# Mutating a nanobody against a clostridial YlbF family regulator

The target was a YlbF family regulator from Clostridia, or possibly one domain of it.

Target sequence: MAKDAITMFKEAAAQLQREEAYLALEGTRKKNDEDEALQQLIGDFNLARIDLNSELSKSADKDQDKVNELNVKVNQLYNDIMANQSMAAYNEAKAELESVMNYVNAIINTAVNGGDPMTVEEPQQGGCSGSCASCSGCH

The site was largely helical, running from the target's acidic D33 and E36, past G43 and D44, to its hydrophobic L47 and I50, with Y78 and M87 alongside.

Starting nanobody: EVQLVESGGGLVQTGDSLRLSCAASGSALSTGQNAWFRQAPGKQRELVARVLINGNTIYADFAKVRFTISRDTAKQTVYLQMSSLRPEDTAVYYCAVFKFLDIYWGQGTQVTVSS

A model of the two together, with the target as the first chain:
């Protein structure tokens, strides 16, 4: 079978699934699923969001005190979710895989813009080195 | 992407039993919490029951005695067994999946309980 670019990309993607960054993400995802405390927080967060959206959808009878209370509850539950140790490990693994994907994207973008993809170096990660579209990231 | 299809609704009489089914696409049952909600005409959508990833179940107070949520991971299906149905149970019943911070809804199935 002649290997065109699409076939080579499929093979590279399959190899990515066997590498440490992908495997770590899958392992931490499974640990999240098994963390009962985390799953209770996620459930409570989503129920509070459903209640908030329901109250916000009212046209004439919206209870602003309830909206404020639900906003506080949603924010508190989100913070509790992000502080959970299983979630922290998952987010770290996700960031590692995202770093790999950024490198892959840089290689592809260089090639399609007429540069030499073999010269692309891994993008450097820093604290706030990203976009400034998010307060948590400056990329 | 999660796709959910409810079935099993219909017109029944007070005292009847009915089992609702929700077929989930792919492995959605294994990767999220599953829930049943209902919405009666003119009322807000309300939780009926949910099952966590580990299999633990949580019920609304009105459902604790008469309704049972269960799931079959081999079939990727969630069930709501309803017994001793009353006219107050008349509503559109919705299946939902909580996949982390995303909520996926089915189209709903109508349950009508005549007196």
């Amino acid at each position: 079978m002649a290997k065109d670019a699409i076939t080579m990309f499929k093979e590279a993607a399959a190899q990515l699934q066997r590498e440490e960054a992908y495997l770590a993400l899958e392992g931490t995802r499974k640990k999240n699923d098994e963390d009962e405390a985390l799953q209770q927080l996620i459930g409570d967060f989503n129920l509070a969001r459903i209640d908030l959206n329901s109250e916000l959808s009212k046209s004439a009878d919206k209870d602003q005190d309830k909206v404020n209370e639900l906003n506080v509850k949603v924010n508190q539950l989100y913070n509790d979710i992000m502080a959970n140790q299983s979630m922290a490990a998952y987010n770290e693994a996700k960031a590692e895989l995202e770093s790999v994907m950024n490198y892959v994207n840089a290689i592809i973008n260089t090639a399609v813009n007429g540069g030499d993809p073999m010269t692309v170096e891994e993008p450097q990660q820093g604290g706030c080195s990203g976009s400034c579209a998010s307060c948590s990231g400056c990329h | 992407e999660v796709q959910l299809v409810e079935s099993g609704g219909g017109l029944v009489q007070t005292g009847d039993s009915l089992r609702l089914s929700c077929a989930a696409s792919g492995s959605a049952l294994s990767t999220g919490q599953n829930a049943w909600f209902r919405q009666a005409p003119g009322k807000q959508r309300e939780l009926v029951a949910r099952v966590l990833i580990n299999g633990n179940t949580i019920y609304a107070d009105f459902a604790k005695v008469r309704f049972t949520i269960s799931r079959d991971t081999a079939k990727q299906t969630v069930y709501l067994q309803m017994s001793s149905l009353r006219p107050e149970d008349t509503a559109v019943y919705y299946c939902a999946v909580f996949k982390f911070l995303d909520i996926y809804w089915g189209q709903g199935t109508q349950v009508t309980v005549s007196s």

Numbering is sequential along each chain and follows no antibody scheme. All structures and binding effects here were predicted by computation, and none was observed in an experiment. Each mutant was made from, and compared with, the best design so far, called the reference.

## 1. L52I and L101V

The binder was altered by L52I in CDR2 and L101V in CDR3. L52 had grazed target Q40, while L101 had rested on target F45 and Y78, its backbone hydrogen-bonded to R49. The predicted grip loosened.

I52 found no steady partner, and V101 kept F45 and R49 but lost Y78. Branching near the backbone may have fitted less well, though either mutation could have been responsible.

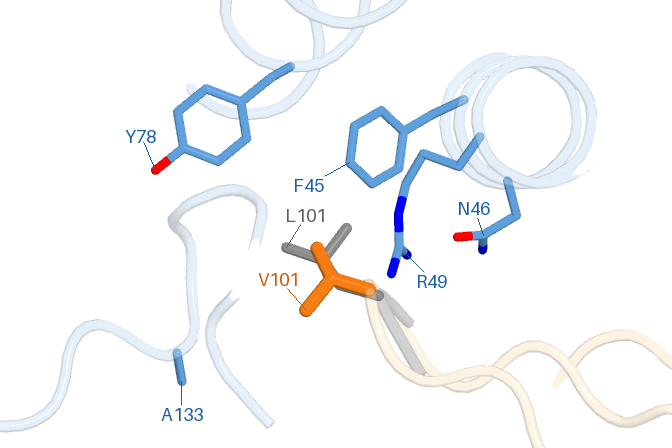
L101V near target F45, R49 and Y78, with the old side chain gray, the new one orange and target residues blue. The close-ups each come from a single predicted structure, whose polar contacts are dashed; the text counts only contacts that most of the models share.

## 2. N56T

N56T replaced a CDR2 asparagine that hydrogen-bonded to target E36. Taken on its own, it appeared to favor binding in the model.

T56 kept the bond and also packed against E36, probably because threonine offers a methyl group beside its hydroxyl. This mutant became the reference.

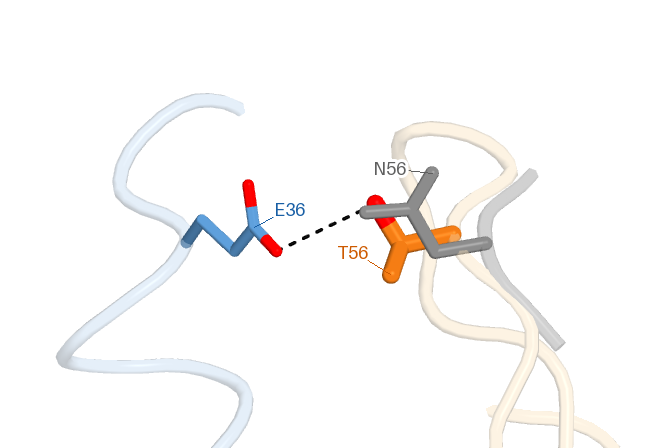
N56T beside target E36.

## 3. L101I

L101I changed the leucine lying against target F45 and Y78. Once it was introduced, the binder was predicted to be neither appreciably tighter nor weaker, and the reference stood.

I101 kept F45 and the backbone bond to target R49 but lost Y78, while binder Q44 regained a hydrogen bond to target S54. Losing Y78 therefore seemed tolerable, and an unlikely sole explanation for the first mutant.

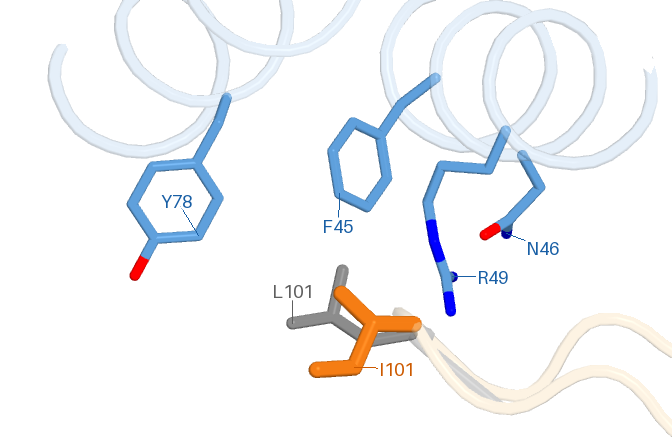
L101I with target F45, R49 and Y78.

## 4. L52V and L101S

L52V shortened a side chain that brushed target E36, Q39 and Q40, and L101S removed the leucine on target F45 and Y78. The modelled grip was thereby greatly loosened.

V52 made no lasting contact, and S101 retained only the backbone bond to target R49. A small polar residue plausibly left the aromatic patch uncovered, although L52V may have shared the blame.

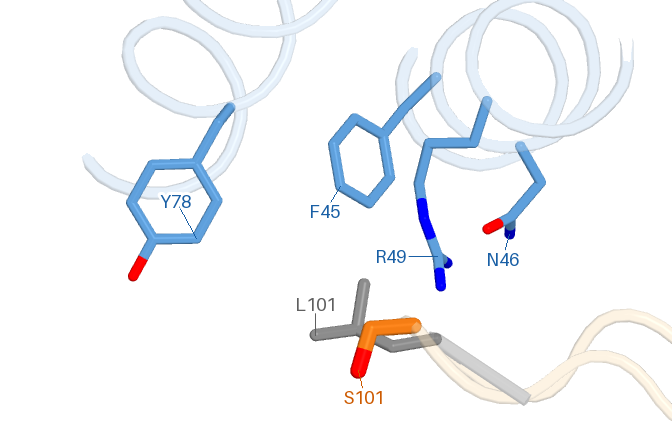
L101S facing target F45, R49 and Y78.

## 5. R50M

R50M replaced the CDR2 arginine that lay over target G43 and formed a salt bridge with D44. By itself, it appeared to disfavor predicted binding severely.

The nanobody could no longer be placed reliably, so there were no new contacts to read. Methionine is long and flexible but neutral, which suggested that the charge mattered.

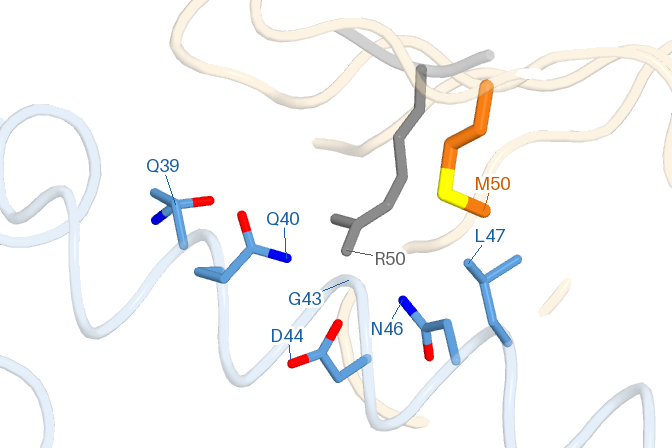
R50M near target G43, D44 and L47.

## 6. R50L and L52K

R50L removed the partner of target D44, while L52K put a lysine where leucine had skimmed target E36, Q39 and Q40. With both introduced, the nanobody became a far weaker binder in the prediction.

Again no trustworthy arrangement emerged. A positive charge two residues along apparently could not stand in for the arginine.

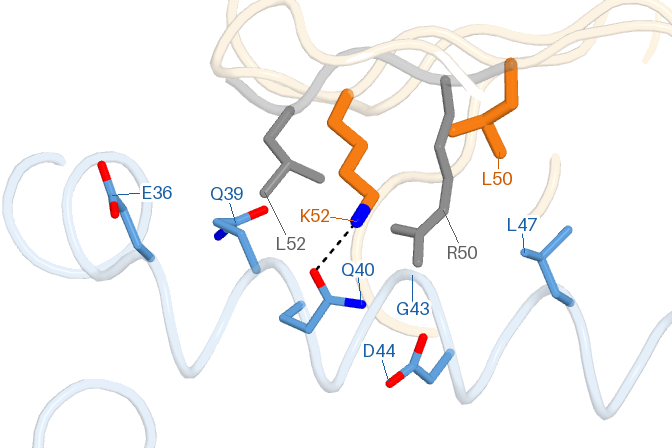
R50L and L52K with target E36, Q40, G43 and D44.

## 7. N54D

The binder was altered by N54D, at a CDR2 position on the fringe of target D33 and E36. Its computed hold slackened.

D54 brought a negative charge close to E36. Since aspartate and asparagine have nearly the same shape, repulsion was the likely cause.

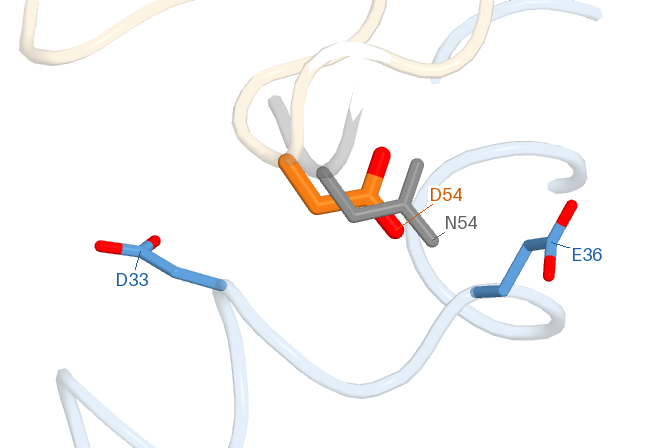
N54D beside target D33 and E36.

## 8. R50W and I53V

R50W replaced the arginine on target G43 and D44, and I53V trimmed the CDR2 isoleucine on target D33. Taken together, they appeared to disfavor binding in the model.

W50 lay against target G43 and L47 without a salt bridge, and V53 touched target D33 and Q39. The broad indole may have partly offset the lost charge, but the second mutation left that uncertain.

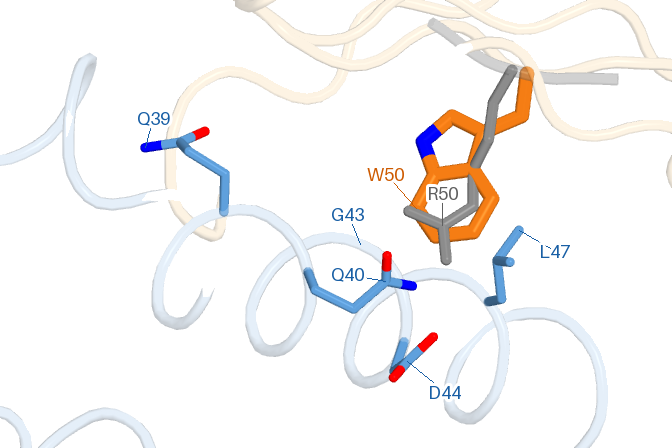
R50W with target G43, D44 and L47.

## 9. F98S

F98S removed a CDR3 ring seated among target G43, N46, L47 and I50. Once it was introduced, the nanobody was expected to bind more weakly.

S98 scarcely reached N46. The backbone bond to N46 passed from binder F100 to K99, and F100 picked up target F45 and Y78. Glycine leaves a hollow on a helix, and the ring had probably filled the one at G43.

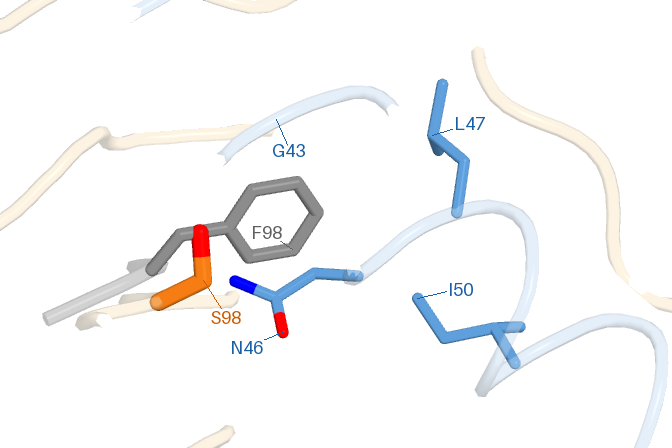
F98S among target G43, N46, L47 and I50.

## 10. L52T

The binder was altered by L52T alone, where leucine had lightly touched target E36, Q39 and Q40. Its predicted grip was loosened.

T52 kept only a glancing contact with E36. Such faint contacts hardly explained the loss, but it suggested that the earlier mutations at this position had carried costs of their own.

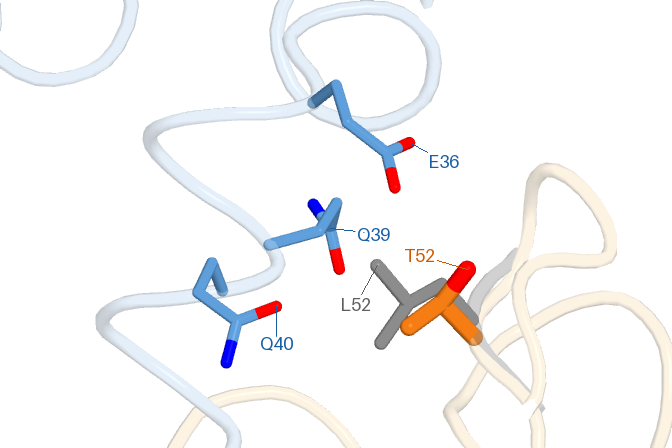
L52T near target E36, Q39 and Q40.

## 11. R50T

R50T put a short polar residue in place of the arginine spanning target G43 and D44. On its own, it appeared strongly unfavorable to modelled binding.

No dependable complex was obtained. Threonine presumably supplied neither the charge of arginine nor the broad surface of tryptophan.

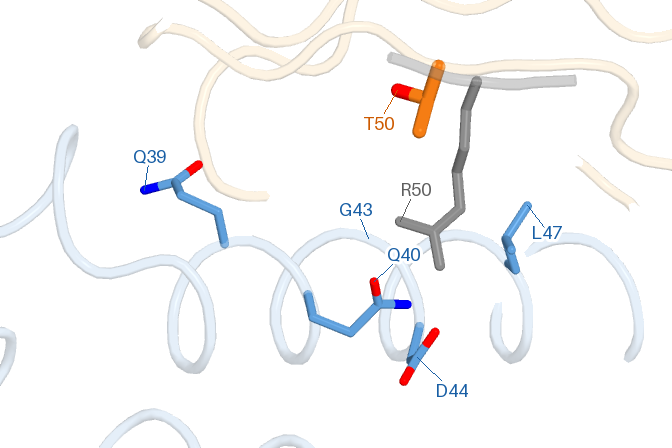
R50T opposite target G43, D44 and L47.

## 12. F100L and L101F

F100L and L101F swapped two CDR3 neighbors. F100 had contacted target I42, I81 and M87, and L101 target F45 and Y78. Once the swap was made, the nanobody became a tighter predicted binder.

L100 now touched target Y90, while F101 lay against target F45, I81 and M82. The backbone bonds to target N46 and R49 survived. The ring may have suited this hydrophobic patch better from position 101, though neither mutation was tested alone. Both joined N56T in the reference.

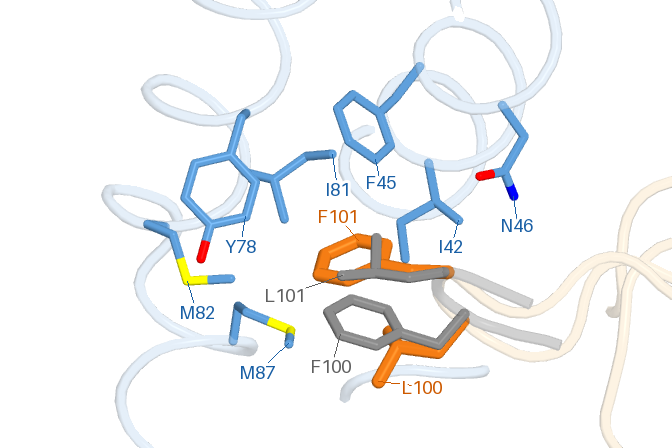
F100L and L101F with target I42, F45, I81, M82 and M87.

## 13. L52A and I53N

L52A cut back the leucine bordering target E36, Q39 and Q40, and I53N replaced the isoleucine resting on target D33. The computed grip was thereby weakened.

A52 had no stable contact and N53 only grazed D33, against which binder T31 now packed. Loss of nonpolar bulk from CDR2 was a plausible cause, at either position or both.

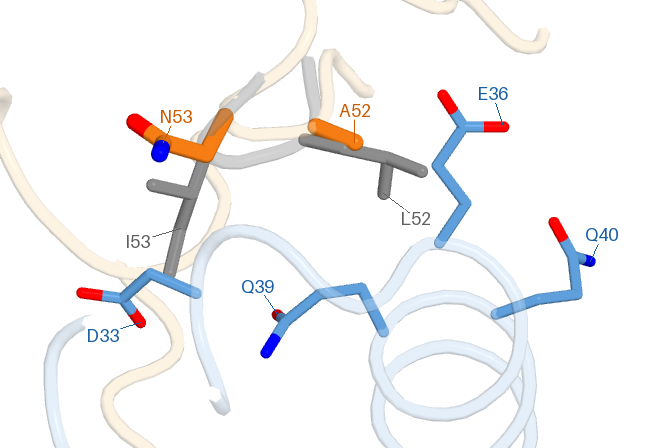
L52A and I53N near target D33, E36, Q39 and Q40.

## 14. F98Y

F98Y added a hydroxyl to the ring bedded on target G43, N46, L47 and I50. Taken alone, it appeared to disfavor binding in the prediction.

Y98 kept G43 and N46 but lost the other two, and binder R50 also left target L47. Contacts gained by binder Q44, T56 and F101, with target S54, E36 and I42 respectively, did not compensate. The snug, largely nonpolar seat probably accommodated the hydroxyl poorly.

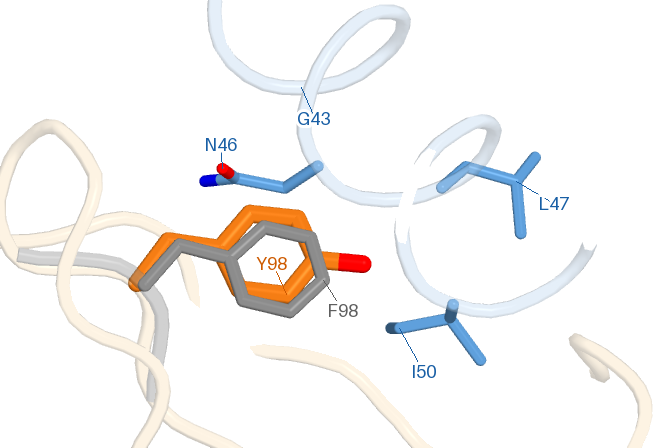
F98Y against target G43, N46, L47 and I50.

## 15. I53T and L100Y

I53T changed the residue on target D33, and L100Y the one on target Y90. Once both were introduced, the modelled binder became tighter.

T53 packed against target D33 and Q39, hydrogen-bonding to Q39 and to the backbone of D33. Y100 kept the backbone bond to target N46, nestled among N32, I42, M87 and Y90, and hydrogen-bonded to N32. Binder L52 also settled onto target Q40, and binder T56 recovered a bond to target E36 that had lapsed.

Each new side chain seemed to combine packing with a well-placed hydroxyl, so the credit could not be divided. Both were carried into the reference.

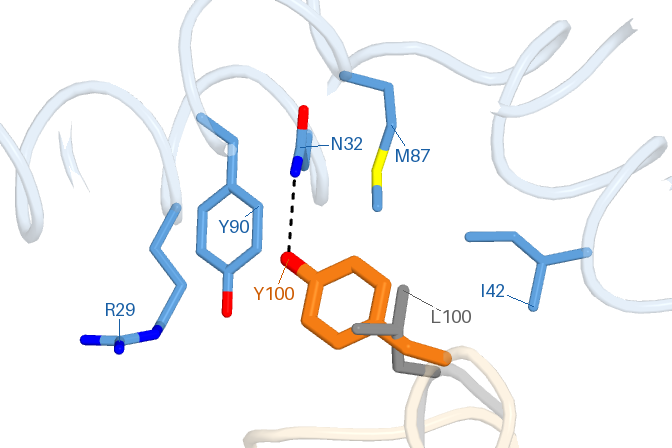
L100Y with target N32, I42, M87 and Y90.

## 16. Y100G and F101R

The binder was altered by Y100G and F101R. Y100 had engaged target N32, I42, M87 and Y90, while F101 by then covered target F45, Y78, I81 and M82. The predicted grip loosened sharply.

Both backbone bonds persisted, but of the pair's packing only R101 on F45 remained. Binder L52 lost target Q40, and binder N54 lost a hydrogen bond to target E36. Removing both rings and bringing a charge to a hydrophobic patch probably cost more than the backbone could make up.

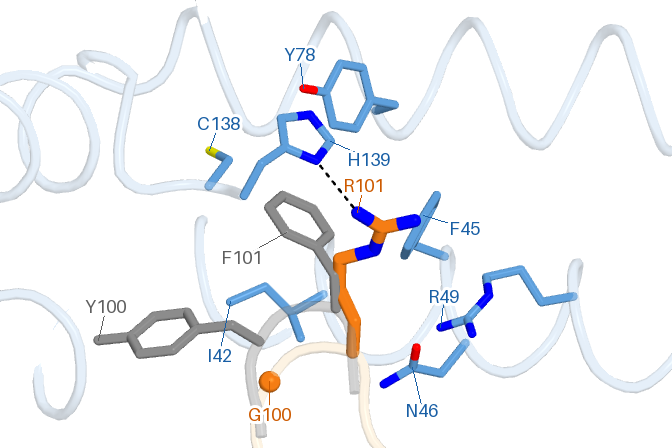
Y100G and F101R near target I42, F45, N46, R49 and Y78.

## The final design

The best design was mutant 15, which differed from the start by I53T, N56T, F100Y and L101F. It was predicted to bind far better than the starting nanobody, with a confidently modelled interface.

Final sequence: EVQLVESGGGLVQTGDSLRLSCAASGSALSTGQNAWFRQAPGKQRELVARVLTNGTTIYADFAKVRFTISRDTAKQTVYLQMSSLRPEDTAVYYCAVFKYFDIYWGQGTQVTVSS

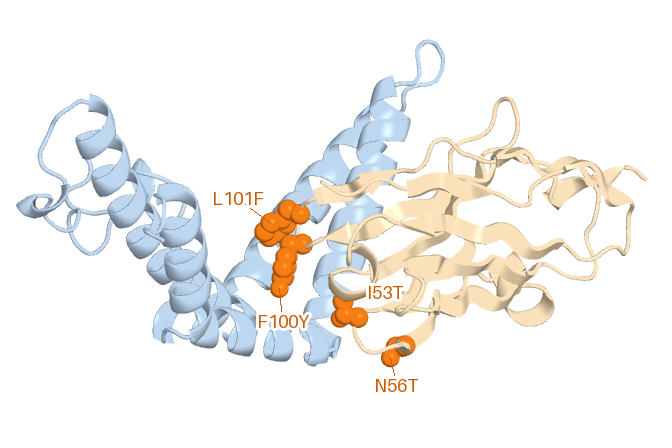
The whole final complex, with the target pale blue, the binder pale orange and side chains that differ from the start as orange spheres.

## What the target wanted from a binder

In CDR3, the predictions favored aromatic side chains: phenylalanine at 98 over target G43, tyrosine at 100 reaching target N32, and phenylalanine at 101 on the patch around target F45. In CDR2, they favored arginine at 50 opposite target D44, leucine at 52, threonines able both to pack and to hydrogen-bond at 53 and 56, and neutral asparagine at 54. The choices of T53, Y100 and F101 rested on paired mutations.

Binder Q33 bonded to target Q39, and binder F37, L47, I103 and W105 covered the patch formed by target L47 and I50, but these positions were never varied.

The predictions argued most strongly against replacing binder R50 or stripping hydrophobic bulk from positions 100 and 101. They also disfavored shrinking or hydroxylating binder F98, placing an acid beside target E36, and treating binder L52 as dispensable because its contacts looked slight.